Biochemist: The target is a DUF559 domain-containing protein from Candidatus Taylorbacteria.

Target sequence: MHSRLPYNKKLTQRARAMRTVSTLSEVLLWNQLKKKKLNGLQFYRQFPIHNYIVDFYCKEIKLAIEIDGAIHQTTRKEDTFRQREIESLGVSFLRFRTSEVEKDIGSVLIRIKNFSS

Starting minibinder sequence: MKSKKEKAKKKLKKIIDKLDYIVDQILKIGIEEILKNKSLVKFLQYILDLYDFIQEFLENGEFDEKKFKKFAKKFIKFLKKNPKLFKLFQKVMQ

The two are predicted to dock like this:
Amino acid sequence: MHSRLPYNKKLTQRARAMRTVSTLSEVLLWNQLKKKKLNGLQFYRQFPIHNYIVDFYCKEIKLAIEIDGAIHQTTRKEDTFRQREIESLGVSFLRFRTSEVEKDIGSVLIRIKNFSS
Amino acid sequence: MKSKKEKAKKKLKKIIDKLDYIVDQILKIGIEEILKNKSLVKFLQYILDLYDFIQEFLENGEFDEKKFKKFAKKFIKFLKKNPKLFKLFQKVMQ
């Protein structure tokens, strides 16, 4: 059972705002990946790997994709540890900021395509 | 010739196409306007979650009925509070 951090109304409001921006970025990228539209590859949303959930995952090429919020970062050590654990399972990892997805999705898709080639 | 499972899969694939249509229409509004409307963003999240339930069944034959009932209660409650989105959803899902 996970213990919950003390409730803080301001942190909850910040988390909701960050989720709103992240949700739209996820919709935008998913709209490009769904139905095998990118190189015939099947992506899944919110895919469980080990003890973590990644934003997108392609089983065929073992590629995890995450969209990171521009406003807040978790600690870099925590992010590095999580990514290293996932990578130790043979999973490759690509990270994009919400701004890249919203403003330059073409470059995001090129990087994903280049990985699958 | 076709089993009940095959008929259900065909219906679910048509539902996915309708969900895709809803997403496409909403994205045409434009990113800036969508971000100003928290209900619209939340609606998109519900549509994507529904897509995930359907796709998981189509791909793996897996369906978490308890999780889906919980999701459906929240989605219906949200739609009742957002009549324009509810009308859109009903029209497309006809």

Structural biologist: All the structures and binding outcomes here are predictions from computer models, not measurements.

Biochemist: The first round changes the binder's Val41 to Ser and Gln55 to Asn. Both sit in helix 3, where Val41 rests against target Thr20 and Thr23, and Gln55 grazes target Trp30, Gln42 and Phe43. What would you anticipate?

Structural biologist: A large predicted decline, with no reliable docking arrangement. Serine may be too small and polar to replace valine, but the effects of the two mutations can't be separated. The starting design remains the running best.

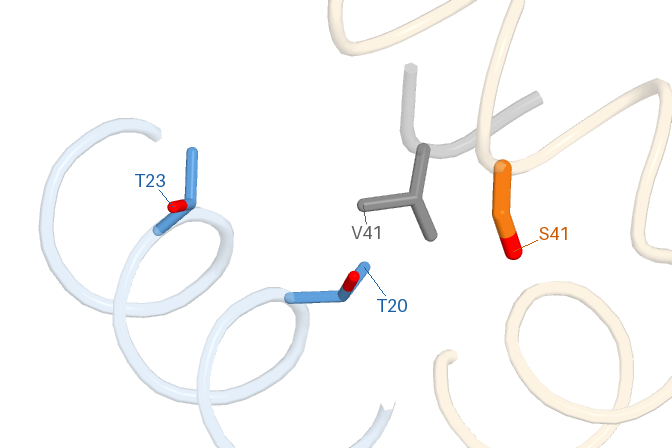
Val41 to Ser beside target Thr20 and Thr23, with the old side chain gray, the new one orange and target residues blue. These views use one predicted model apiece and draw its polar contacts as dashes; only those that persist from model to model count as bonds in the text.

Biochemist: Binder Tyr51, also in helix 3, lies against target Trp30. Does Tyr51 to Trp tighten or loosen the modelled complex?

Structural biologist: It tightens it, and this becomes the running best. Tryptophan keeps the Trp30 contact and also reaches target Lys34 and Lys35, so its broader ring probably buries more surface along the lysines' hydrocarbon stems. Elsewhere, binder Glu59 gains a hydrogen bond to target Tyr44.

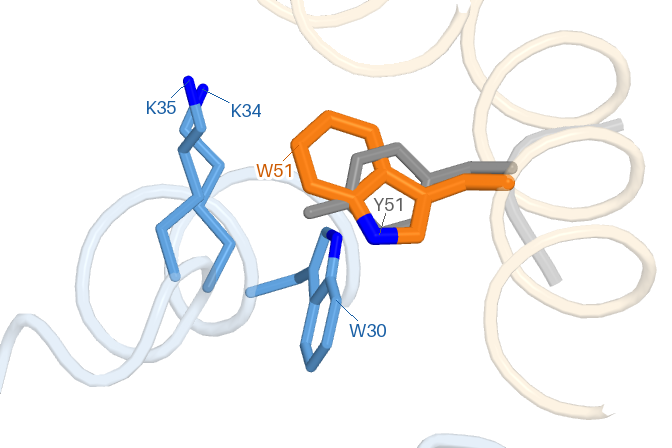
Tyr51 to Trp, with target Trp30, Lys34 and Lys35.

Biochemist: Suppose binder Lys87, in helix 5 with no lasting target contact, goes to Ala. What happens?

Structural biologist: Predicted binding stays about level. Alanine doesn't engage the target either, which probably explains it. The running best keeps its lysine.

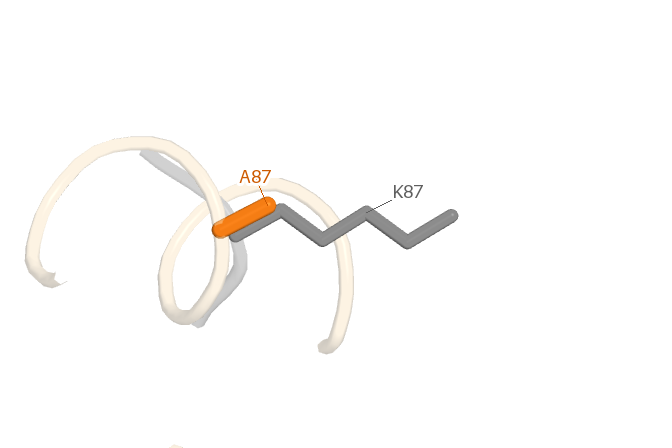
Lys87 to Ala, with no target residue near enough to draw.

Biochemist: In helix 2, binder Ile34 touches target Leu24. Would Ile34 to Phe help or hurt?

Structural biologist: It hurts badly in the prediction and is dropped. Phenylalanine still meets Leu24, though binder Glu59 loses its hydrogen bond to target Tyr44. A rigid ring may fit awkwardly here, but the contacts don't explain so large a loss.

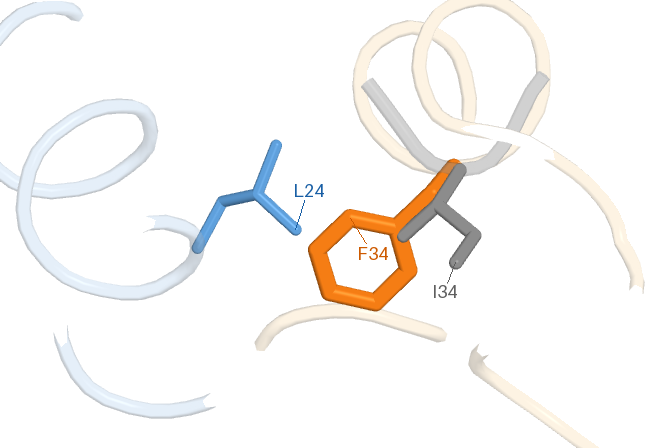
Ile34 to Phe, with target Leu24.

Biochemist: Binder Val23, in helix 1, only brushes target Val27, Asn31 and Lys34. Briefly, how does Val23 to Asp change binding?

Structural biologist: It erodes predicted binding, so valine stays. Aspartate forms a salt bridge with target Lys34, but the binder repositions, losing contacts from its Ile34 to target Leu24 and its Val41 to target Thr23, plus the salt bridge from its Asp49 to target Arg45. The new charge pair apparently can't repay those losses.

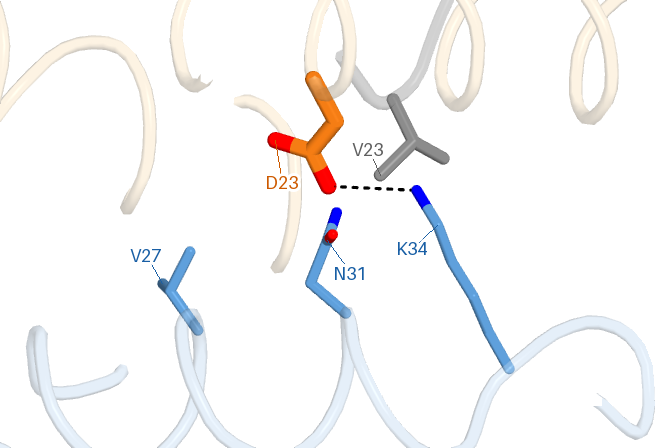
Val23 to Asp, with target Val27, Asn31 and Lys34.

Biochemist: Back to binder Val41, against target Thr20 and Thr23. Estimate whether Val41 to Gln improves, impairs or maintains binding.

Structural biologist: It likely impairs it severely, as the model finds no convincing complex, and it is discarded. With this mutation standing alone, I infer that a longer, polar side chain suits the spot poorly.

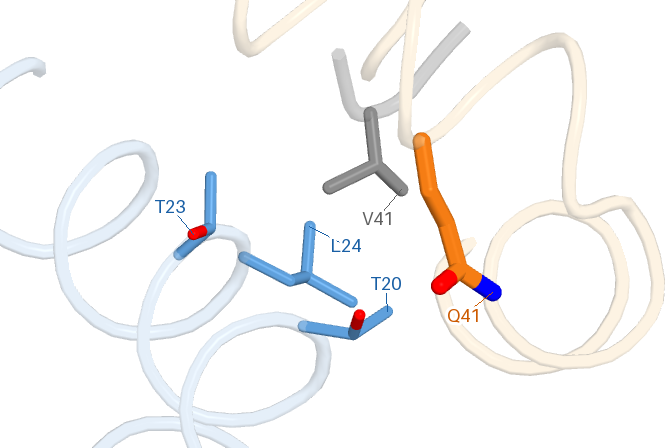
Val41 to Gln, with target Thr20, Thr23 and Leu24.

Biochemist: Binder Leu27, in helix 1, contacts target Asn31. What do you expect from Leu27 to Ile?

Structural biologist: A decline in predicted binding, so leucine stays. Isoleucine touches target Leu28 as well as Asn31, so the contacts don't account for it. Branching nearer the backbone may fit this helical position less comfortably.

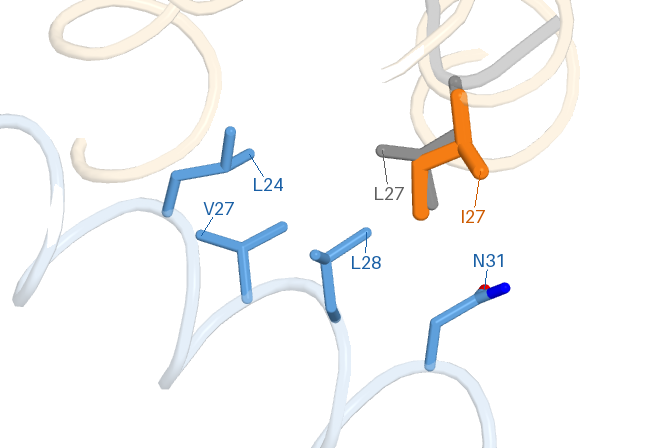
Leu27 to Ile, with target Leu24, Val27, Leu28 and Asn31.

Biochemist: Binder Leu48, in helix 3, nestles against target Val27, Trp30 and Arg45. Is the modelled complex tighter or looser with Leu48 to Met?

Structural biologist: Tighter, and the running best now carries Met48 alongside Trp51. Methionine keeps those partners and adds target Glu26, probably because its flexible chain reaches farther while staying hydrophobic. Binder Val23 also settles against target Trp30, although binder Asp24 loses its salt bridge to target Lys34.

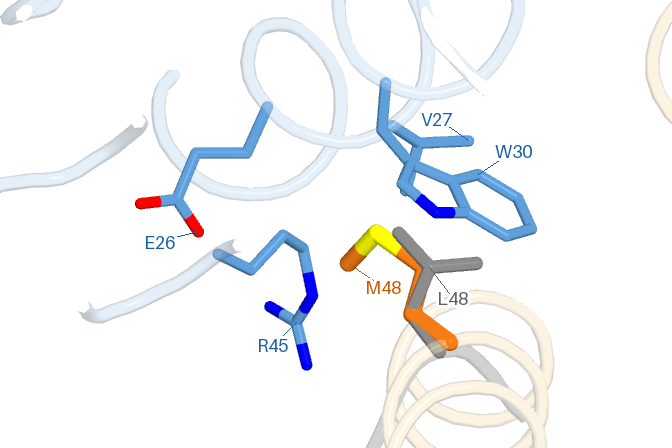
Leu48 to Met, with target Glu26, Val27, Trp30 and Arg45.

Biochemist: Binder Ile76, in helix 4, has no consistent contact with the target. What happens with Ile76 to Glu?

Structural biologist: Computed binding hardly moves, and the mutation isn't kept. Glutamate also stays clear of the target, so the added charge presumably has little to act on.

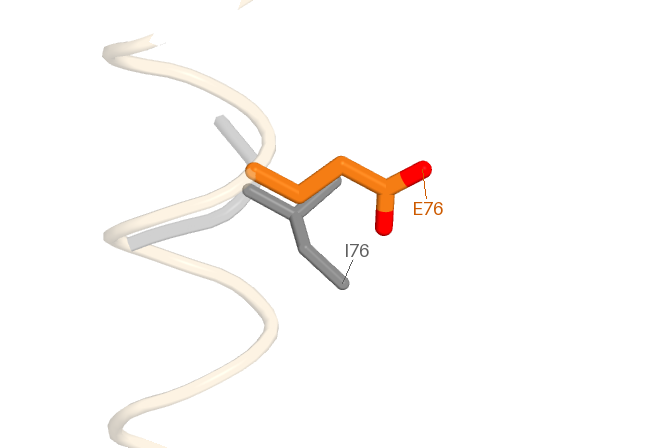
Ile76 to Glu, with no target residue close enough to show.

Biochemist: Binder Asp49, in helix 3, makes a salt bridge with target Arg45. Does Asp49 to Gln help or hurt?

Structural biologist: The model says it hurts greatly, so aspartate stays. Neutral glutamine holds no steady target contact. The binder's Val23 also loses target Trp30, and its Leu35 loses target Thr20 and Val21. That suggests the charge pair helps seat the wider interface.

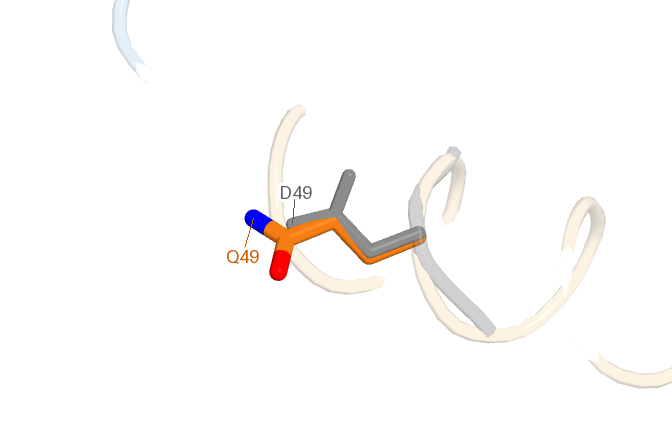
Asp49 to Gln, with the old binder laid onto the new pose and no target residue near enough to draw.

Biochemist: Binder Asp17, in helix 1, pairs with target Lys35. What does Asp17 to Glu do?

Structural biologist: It leaves predicted binding much as it is. Glutamate makes the same salt bridge, and the flexible lysine can probably accommodate either length. The running best retains Asp17.

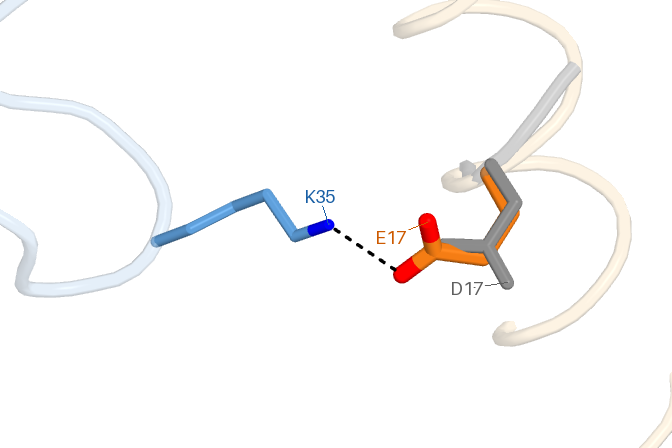
Asp17 to Glu, with target Lys35.

Biochemist: In the running best, binder Leu27 now touches target Leu28 and Asn31. What is your estimate for Leu27 to Ala?

Structural biologist: Binding is likely much impaired, and alanine isn't adopted. It only skims Asn31, and the binder moves, breaking the salt bridges from its Asp17 and Asp20 to target Lys35. New contacts with target Lys34 don't compensate. Leucine's bulk probably props helix 1 in place.

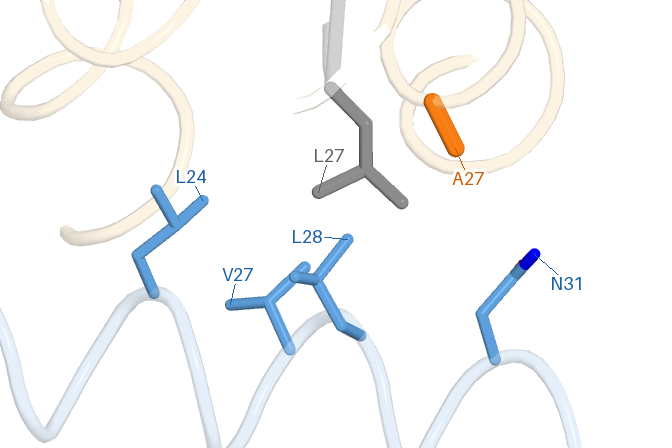
Leu27 to Ala, with target Leu24, Val27, Leu28 and Asn31.

Biochemist: And what would you anticipate from Leu27 to Tyr, at that same binder position beside target Leu28 and Asn31?

Structural biologist: A steep predicted decline, with no dependable placement of the binder. Tyrosine may be too big. Taken with isoleucine and alanine, this suggests the site selects for leucine's shape as well as its size, so Leu27 stays.

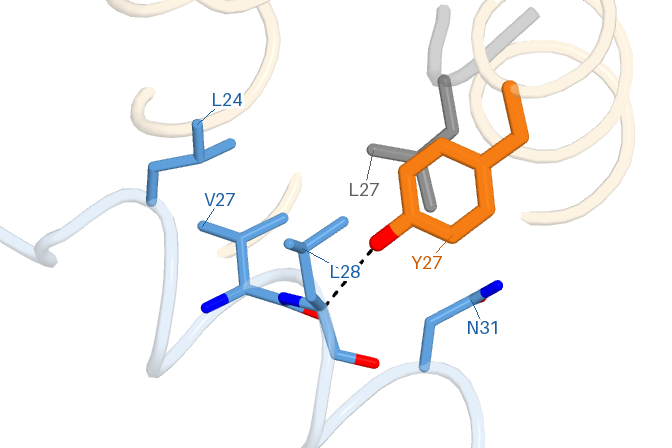
Leu27 to Tyr, with target Leu24, Val27, Leu28 and Asn31.

Biochemist: Binder Trp51 spans target Trp30, Lys34 and Lys35. Does Trp51 to Asn tighten or loosen the modelled complex?

Structural biologist: It loosens it greatly, so tryptophan is retained. Asparagine makes no lasting target contact, and the binder shifts, its Val23 leaving target Trp30 and its Leu35 leaving target Thr20 and Val21. The order of tryptophan, then tyrosine, then asparagine suggests that broad aromatic surface matters here.

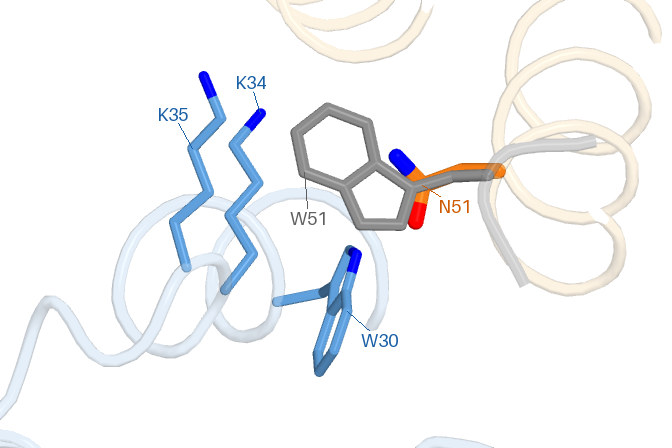
Trp51 to Asn, with target Trp30, Lys34 and Lys35.

Biochemist: Binder Met48 sits among target Glu26, Val27, Trp30 and Arg45. Suppose we take Met48 to His?

Structural biologist: Predicted binding falls sharply, and no trustworthy bound arrangement emerges. A rigid, polar ring probably can't fill a space that accepts leucine and favors methionine. Met48 stays.

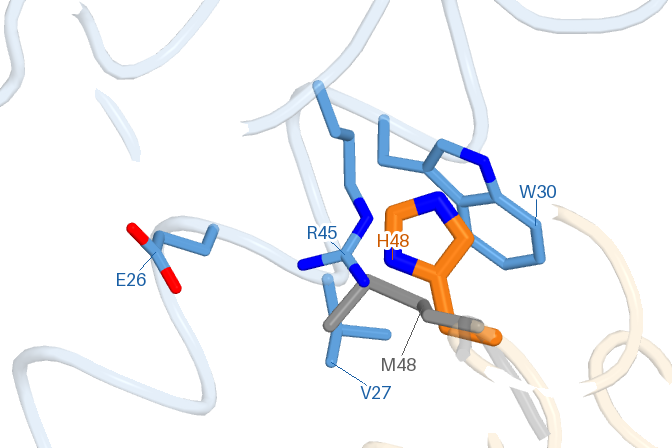
Met48 to His, laid onto the earlier design's pose, with target Glu26, Val27, Trp30 and Arg45.

Biochemist: This round combines Ile34 to Leu and Phe86 to Met in the binder. Ile34 touches target Leu24, while Phe86, in helix 5, has no regular target contact. Does the pair help or hurt?

Structural biologist: It helps in the prediction, and both mutations join the running best. Leu34 keeps the Leu24 contact, and Met86 stays off the target. Binder Val41 now also reaches target Leu24, while binder Leu35 loses target Thr20. Leucine may fit better, or methionine may adjust the binder's own packing, but neither can be credited alone.

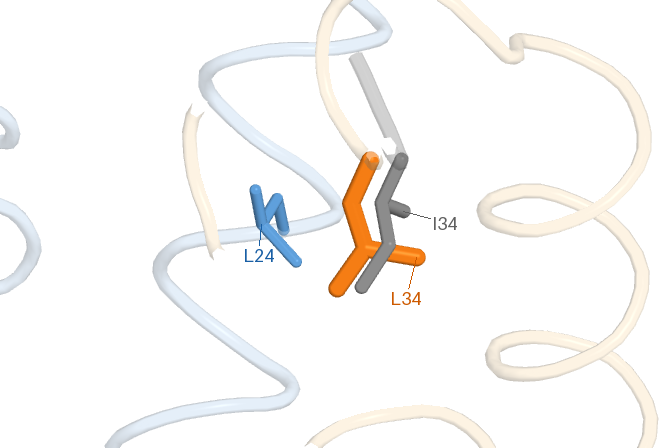
Ile34 to Leu, with target Leu24.

Biochemist: Binder Lys38, in helix 3, lies near the similarly charged target Arg16. How does Lys38 to Pro change things?

Structural biologist: It leaves computed binding essentially unchanged, and lysine stays. Proline removes the like-charge pairing and lightly touches target Thr20, which binder Leu35 also regains. Perhaps the repulsion is weak, or proline's backbone constraints offset any relief.

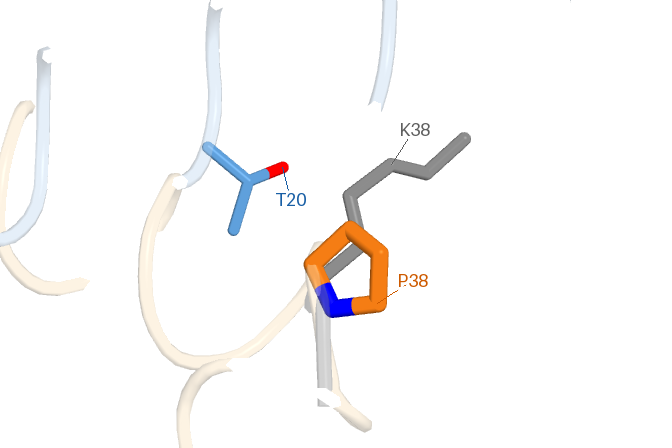
Lys38 to Pro, with target Thr20.

Biochemist: Binder Val41 now meets target Thr20, Thr23 and Leu24. Would you estimate that Val41 to Ala improves, impairs or maintains binding?

Structural biologist: It likely impairs it, so valine stays. Alanine keeps Leu24 but loses both threonines. The predicted loss is milder than with glutamine or the serine-containing pair, consistent with a site that prefers a nonpolar group of valine's size.

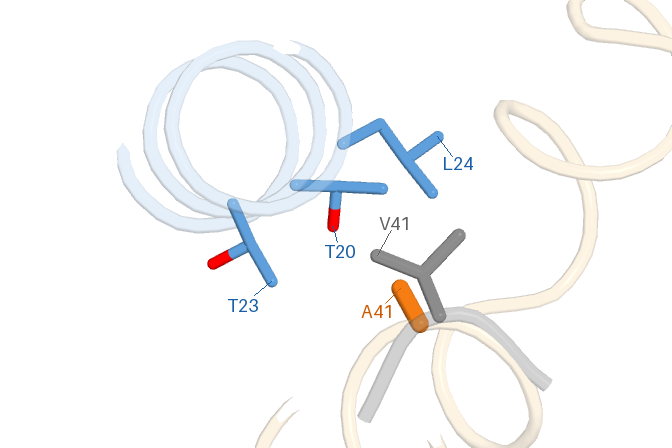
Val41 to Ala, with target Thr20, Thr23 and Leu24.

Biochemist: Which design is best overall?

Structural biologist: The one carrying Ile34 to Leu, Leu48 to Met, Tyr51 to Trp and Phe86 to Met. Its predicted binding is far better than the starting design's, and its interface is modelled with confidence.

Final sequence: MKSKKEKAKKKLKKIIDKLDYIVDQILKIGIEELLKNKSLVKFLQYIMDLWDFIQEFLENGEFDEKKFKKFAKKFIKFLKKNPKLMKLFQKVMQ

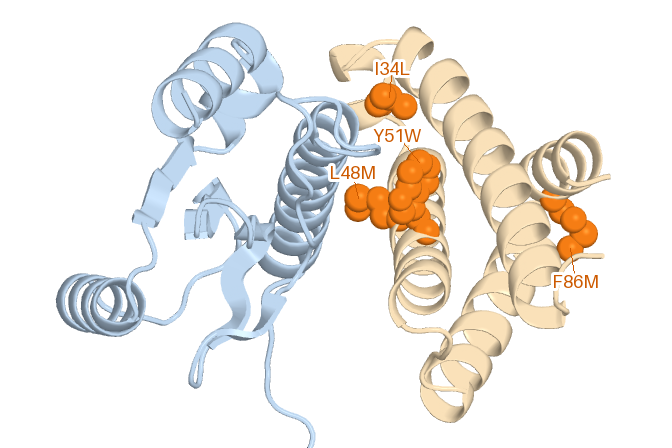
The whole final complex, with the target pale blue, the binder pale orange and side chains that differ from the start as orange spheres.

Biochemist: So what does this target want from a binder?

Structural biologist: The predictions favor closely fitted nonpolar side chains along the target's helical surface from Thr20 to Asn31. On the binder, that means a broad aromatic Trp51 against target Trp30, Lys34 and Lys35, a flexible Met48 over target Val27 and Trp30, and Leu27 against target Val27 and Asn31. A compact Val41 and an aliphatic residue at binder position 34 serve the patch around target Leu24. Binder Ile31, Leu35 and Leu44 add nonpolar contacts, though none is varied here.

Around that core, the models favor acids facing the target's basic residues, notably binder Asp49 opposite Arg45. Binder Asp52 pairs with that arginine too, and binder Asp20 with target Lys34 and Lys35, while either acid serves at binder position 17.

They argue against polar replacements at binder positions 41, 48 and 51, aromatic rings at 27 and 34, shrinking 27 or 41, neutralizing 49, and adding a salt bridge at 23 at the expense of the surrounding fit. The single mutations away from the interface, at binder positions 76 and 87, make little predicted difference.